# Side-chain swaps in a nanobody against Campylobacter YbeY

The starting design was a nanobody modelled across strands, loops and a helix of its target, the Campylobacter endoribonuclease YbeY. All structures and binding outcomes here were computed, not measured.

Target sequence: MILCEEEIDISFLEKIASKMSNADVELVFVDEKTMHKINLEQRGIDKSTDVLSFPLEPNFNDLLGSIVINLDEVKTKALEFNHTQDEEIALLFIHAMLHLLGYDHEVDQGQMREKEKELIGFFKLPPSLIIRTQKGE

Starting nanobody: QVQLVESGGGLVQAGGSLRLSCAASGYTFNGLFMGWYRQAPGKERELVAGIFLLSTVKYYADSVKGRFTISRDNAKNTVYLQMNSLKPEDTAVYYCAAARGDGGAYDYWGQGTQVTVSS

Numbering is sequential along each chain, with no antibody scheme. Residues belong to the nanobody unless marked as the target's.

In CDR1, L32 lay against target F54, and F33 against target loop residues L56 and L63. CDR2 covered the target's strands, where S55 hydrogen-bonded to target E26. N30 and CDR3 residue G101 made backbone hydrogen bonds at the helix carrying target Q42, while framework residues Y37, R45 and W109 met target F60. Each variant was built on, and compared with, the best design so far, initially this one.

## L32F and F52I

L32 contacted target F54, and F52 in CDR2 contacted target E26 and L63. The pair was predicted to be severely damaging. No reliable placement emerged, so neither swap could be blamed individually.

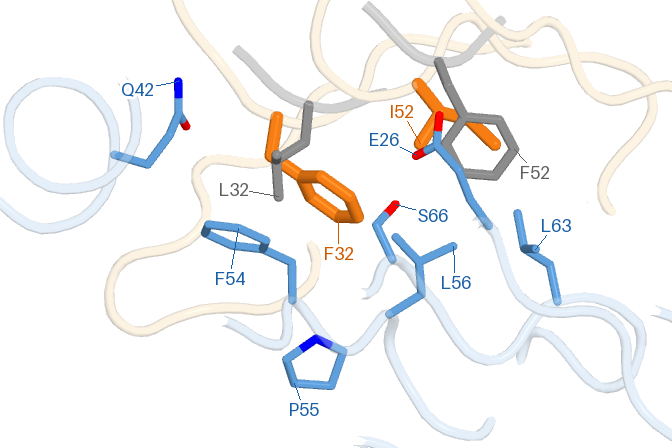
L32F and F52I near target E26, F54 and L63, with old side chains gray, new ones orange and target residues blue. Here and below, any dashes link polar atoms that lie close in one sampled model; the discussion ignores those that don't recur across predictions.

## N30S and Y59N

N30 made a backbone hydrogen bond with target Q42, and Y59 in CDR2 rested on target L63. Predicted binding was much weaker. The complex could not be modelled with confidence; losing an aromatic cover for the leucine may have contributed.

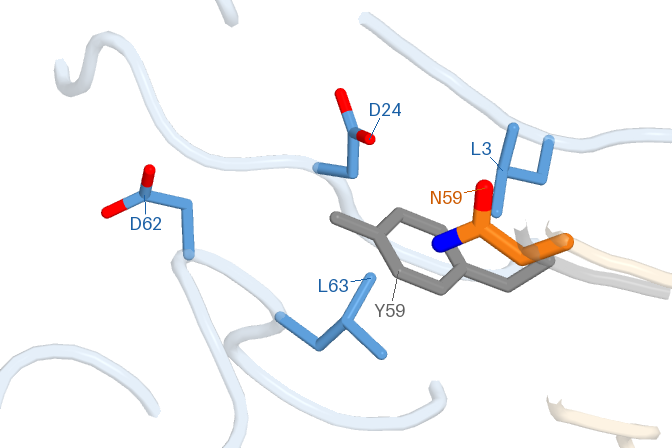
Y59N near target D24 and L63.

## L32F and V57F

L32 touched target F54, while V57 in CDR2 touched target L3 and E5. These swaps were predicted to be advantageous and were carried forward. F32 reached both target F54 and L56, F57 kept the valine's partners, and F52 and L54 gained target L3 and F54, respectively. Larger rings plausibly filled the hydrophobic surface better. The result also cast suspicion on F52I in the first variant.

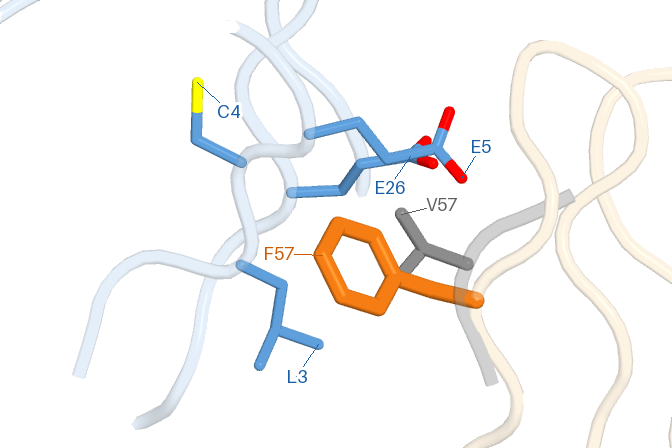
V57F beside target L3, C4 and E5.

## S55A and A99L

S55 hydrogen-bonded to target E26, and A99 in CDR3 only grazed target L56. The combination was predicted to be strongly deleterious. Its position on the target was uncertain, but alanine lacks the bonding hydroxyl, and leucine may have crowded the interface.

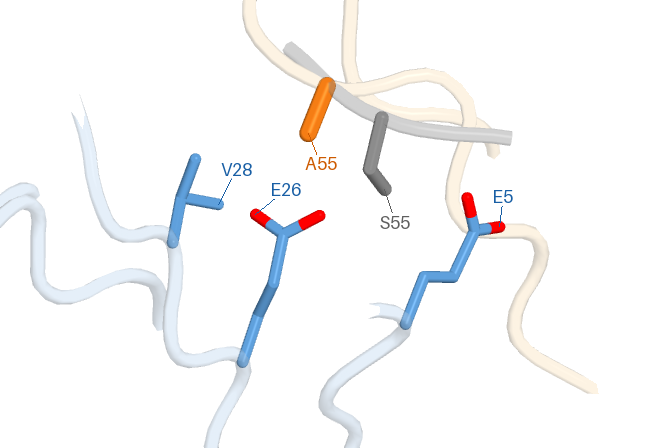
S55A near target E5, E26 and V28.

## L54I and S55Y

In CDR2, L54 contacted target F54, next to the bond from S55 to target E26. Predicted binding weakened sharply. No dependable model resulted, though tyrosine was probably too long to put its hydroxyl where serine's had been.

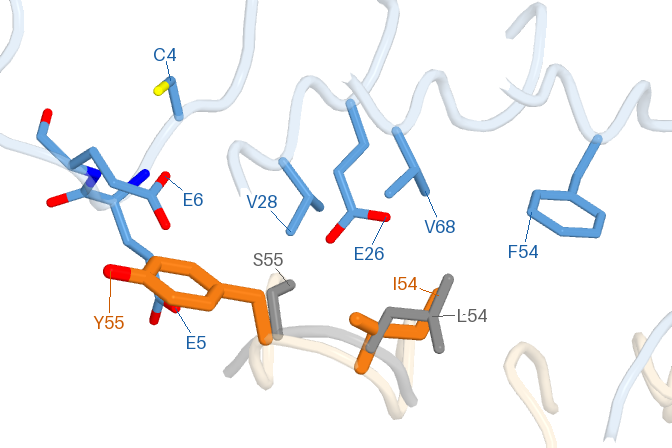
S55Y and L54I, laid onto the earlier design's pose, near target E26, V28 and F54.

## F57P and D102L

F57 lay against target L3 and E5, and D102 in CDR3 shared a backbone hydrogen bond with target Q42. The variant was predicted to be damaging. P57 retained only target E5, L102 leaned on target R43 instead, and G101 lost its bond to that arginine. Proline may have been too short to cover target L3.

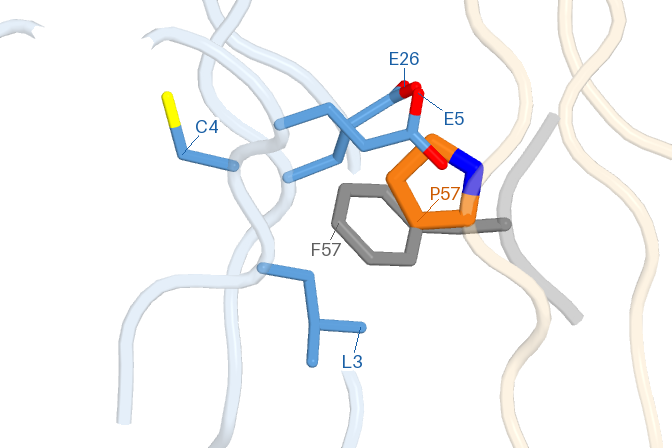
F57P beside target L3 and E5.

## S55N and Y59R

S55 bonded to target E26, while Y59 covered target D24 and L63. A large loss of binding was predicted. N55 shifted to target E5, and R59 formed a salt bridge with target D24, but both it and framework L47 left target L63. The charge pair apparently could not repay the lost hydrogen bond and hydrophobic contact.

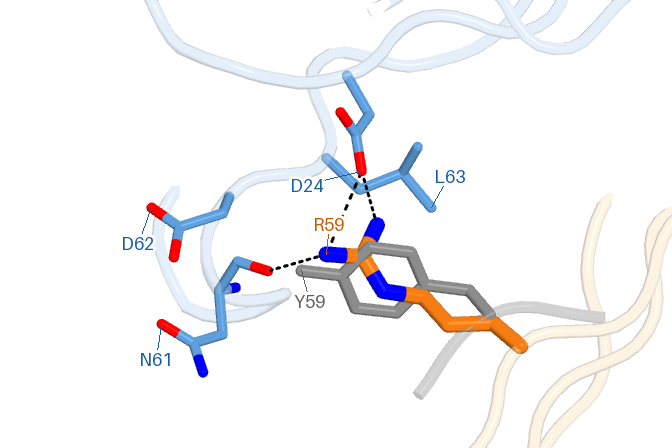
Y59R near target D24 and L63.

## L54E and T56K

L54 touched target F54, and T56 in CDR2 hydrogen-bonded to target E5. These swaps were predicted to be highly deleterious. No trustworthy complex was obtained; placing a carboxylate against a hydrophobic patch was one likely cost.

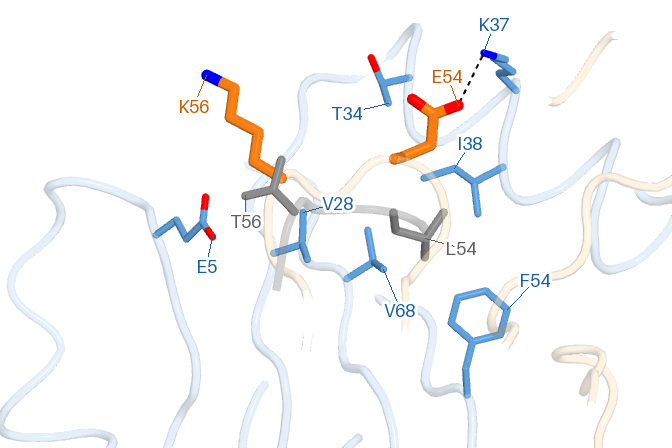
L54E and T56K near target E5, I38 and F54.

## Y59N and Y106F

Y59 contacted target D24 and L63, and Y106 in CDR3 contacted target L56 and E57. Predicted binding was weaker. N59 still touched target L63 and bonded to target N61 but left target D24, while F106 exchanged target E57 for F60. The small amide was probably a poor substitute for a broad ring.

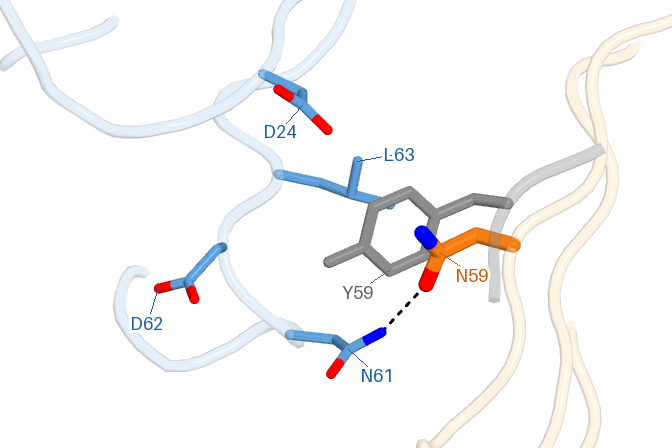
Y59N near target D24, N61 and L63.

## Y59F and G101I

Y59 lay over target D24 and L63, and the G101 backbone bonded to target Q42 and R43. The pair was predicted to be deleterious. F59 traded target D24 for D62, and I101 pressed against target Q42, R43 and F54 without those bonds. Added bulk may have kept the backbone from the helix.

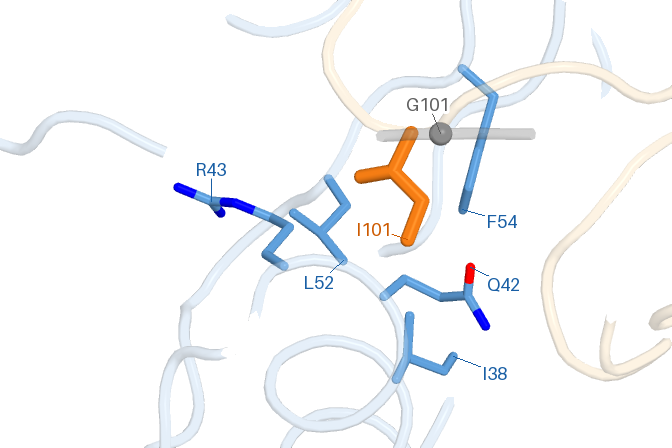
G101I near target Q42, R43 and F54.

## D102G and D107T

D102 made a backbone bond with target Q42, whereas D107 in CDR3 had no steady partner. Predicted binding was stronger, and this variant became the best design so far. G102 merely brushed target Q42 and R43, T107 brushed target E57, and G101 lost its bond to target R43. These contacts did not explain the gain, though removing negative charge near an acidic surface may have helped.

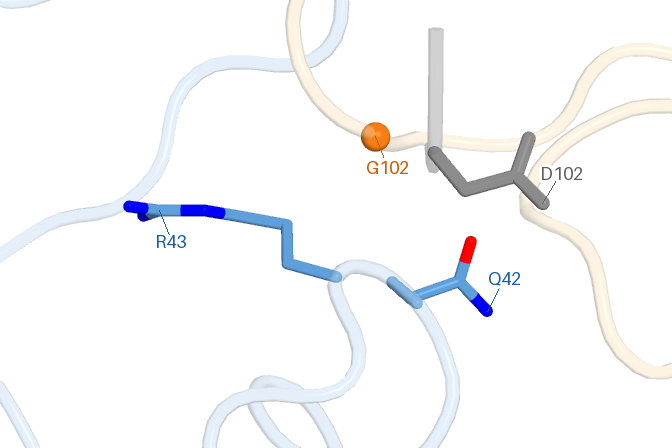
D102G beside target Q42 and R43.

## F32S and L54R

F32 contacted target F54 and L56, and L54 contacted target I38 and F54. The swaps were predicted to be very damaging. S32 kept only target F54 and R54 only target I38, while G31 and G101 lost backbone bonds to target Q42. Polar side chains presumably suited this hydrophobic patch poorly.

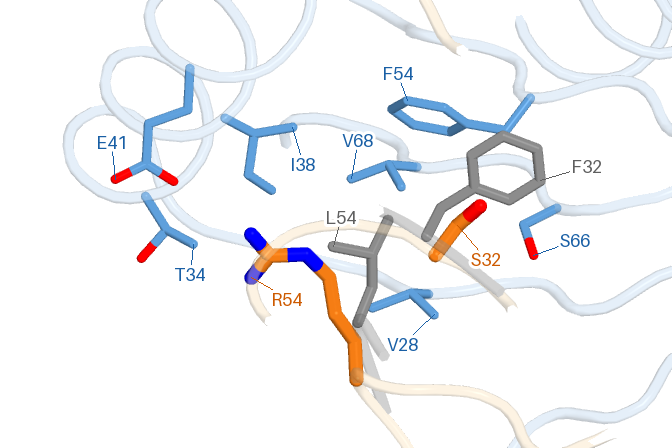
L54R and F32S near target I38 and F54.

## N30S and S55N

N30 had its backbone bond with target Q42, and S55 its bond with target E26. Predicted binding fell steeply. S30 scarcely reached target E41 and Q42, and N55 again moved to target E5. Losing both polar anchors probably mattered, although their shares were not separated.

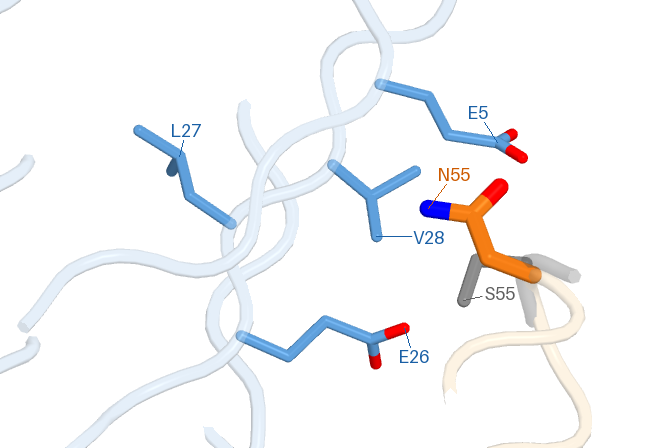
S55N near target E5 and E26.

## G31V and F57L

G31 in CDR1 made a backbone bond with target Q42, and F57 touched target L3, C4 and E5. The pair was predicted to be beneficial and was retained. L57 kept the ring's partners, suggesting that aromaticity was unnecessary there. V31 hardly met target Q42, but F29 took over the backbone bonding from positions 30 and 31 and gained target E41. CDR1 may have settled better against the helix, even as T56 lost its bonding to target E5.

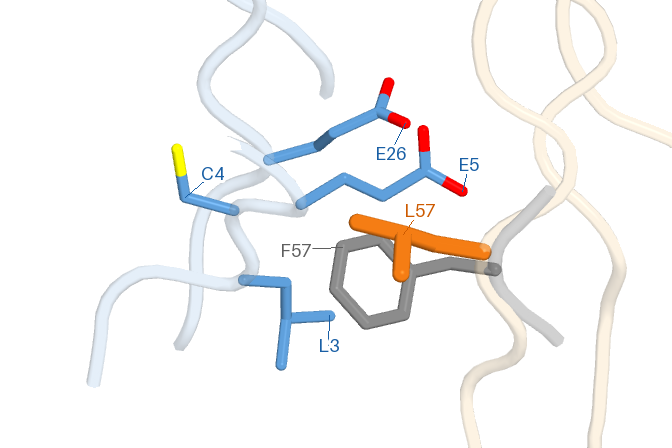
F57L beside target L3, C4 and E5.

## F32L and T107Y

F32 contacted target F54, L56 and S66, and T107 now bonded to the backbone of target E57. Predicted binding was weaker. Y107 preserved that bond and added target F60, but L32 touched only target Q42 and F54, and F29 lost its backbone bond. This was consistent with a preference for phenylalanine at position 32.

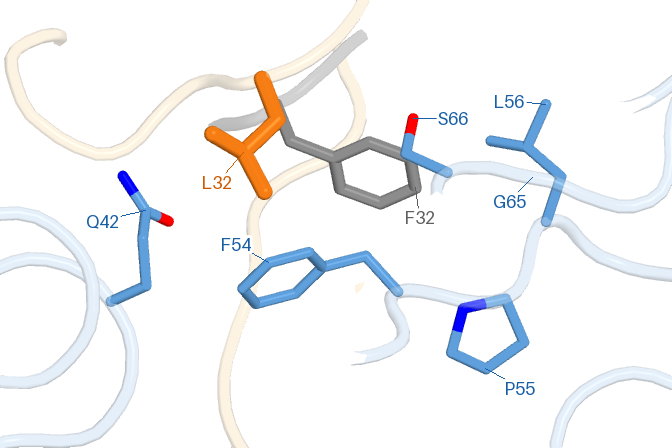
F32L near target Q42, F54, L56 and S66.

## F33V and Y59F

F33 spanned target L56 and L63, and Y59 spanned target D24 and L63. The variant was predicted to be severely deleterious. V33 and L47 lost target L63, while F59 lost target D24. Valine was probably too small to bridge the target's leucines.

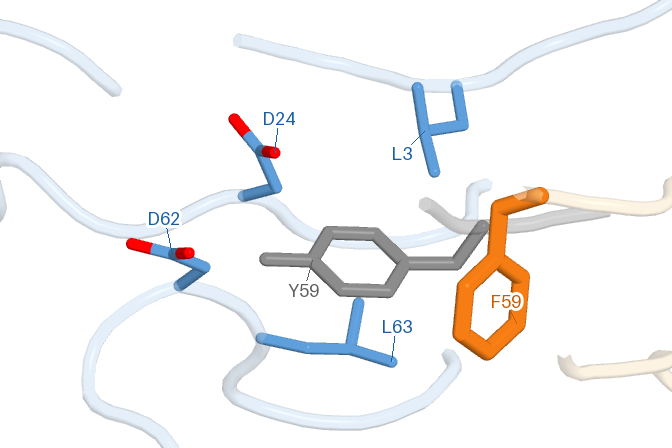
Y59F near target D24 and L63.

## F29L and L54I

F29 touched target E41 and made a backbone bond with target Q42; L54 touched target F54. The swaps were predicted to be neutral and were not kept. L29 preserved the bond without target E41, and I54 contacted target I38 and F54. Isoleucine thus seemed tolerated, implicating S55Y in their earlier pairing.

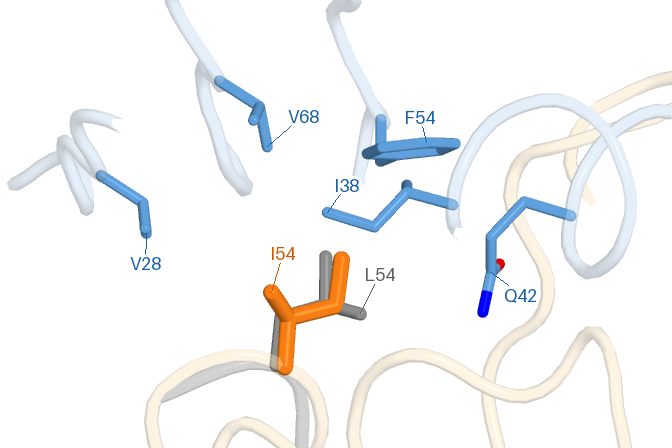
L54I near target I38 and F54.

## Y59F and T107A

Y59 covered target D24 and L63, and T107 bonded to the target E57 backbone. This pair was predicted to be damaging. F59 kept its partners and added target L3, but A107 could not form threonine's bond, and F29 lost its bond to target Q42. Either missing hydroxyl could have been responsible.

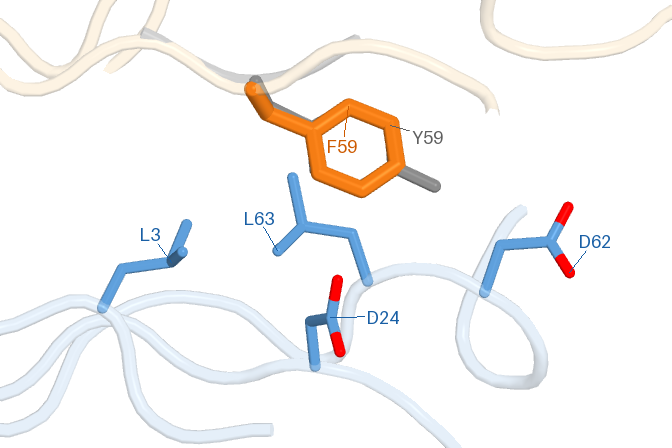
Y59F near target L3, D24 and L63.

## The final design

The best design overall carried G31V, L32F, V57L, D102G and D107T, and its predicted binding was far stronger than the starting design's.

Final nanobody: QVQLVESGGGLVQAGGSLRLSCAASGYTFNVFFMGWYRQAPGKERELVAGIFLLSTLKYYADSVKGRFTISRDNAKNTVYLQMNSLKPEDTAVYYCAAARGGGGAYTYWGQGTQVTVSS

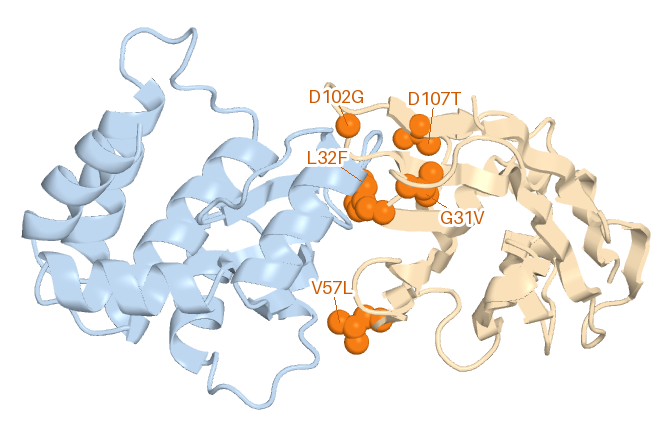
The final complex, with the target pale blue, the nanobody pale orange and side chains differing from the start as orange spheres.

## What YbeY wants from a binder

Because swaps came in pairs, preferences at single positions remained inferences. The predictions favored a hydrophobic centre: phenylalanines at 32 and 33 over target F54, L56 and L63, F52 against target L3 and L63, leucine or isoleucine at 54, and leucine or phenylalanine at 57 beside target L3. Tyrosine was favored at 59, where every replacement belonged to a variant with weaker predicted binding.

Around this centre, they favored small hydroxyl side chains, with S55 bonding to target E26 and T107 to the target E57 backbone. Backbone bonds from F29 and G102 held target Q42, with N30 alongside, while framework Y37 and W109 met the loop at target P58.

The predictions argued against shrinking the central aromatics, placing charge at 54, replacing S55, adding bulk at 101, using proline at 57 or restoring the CDR3 aspartates together.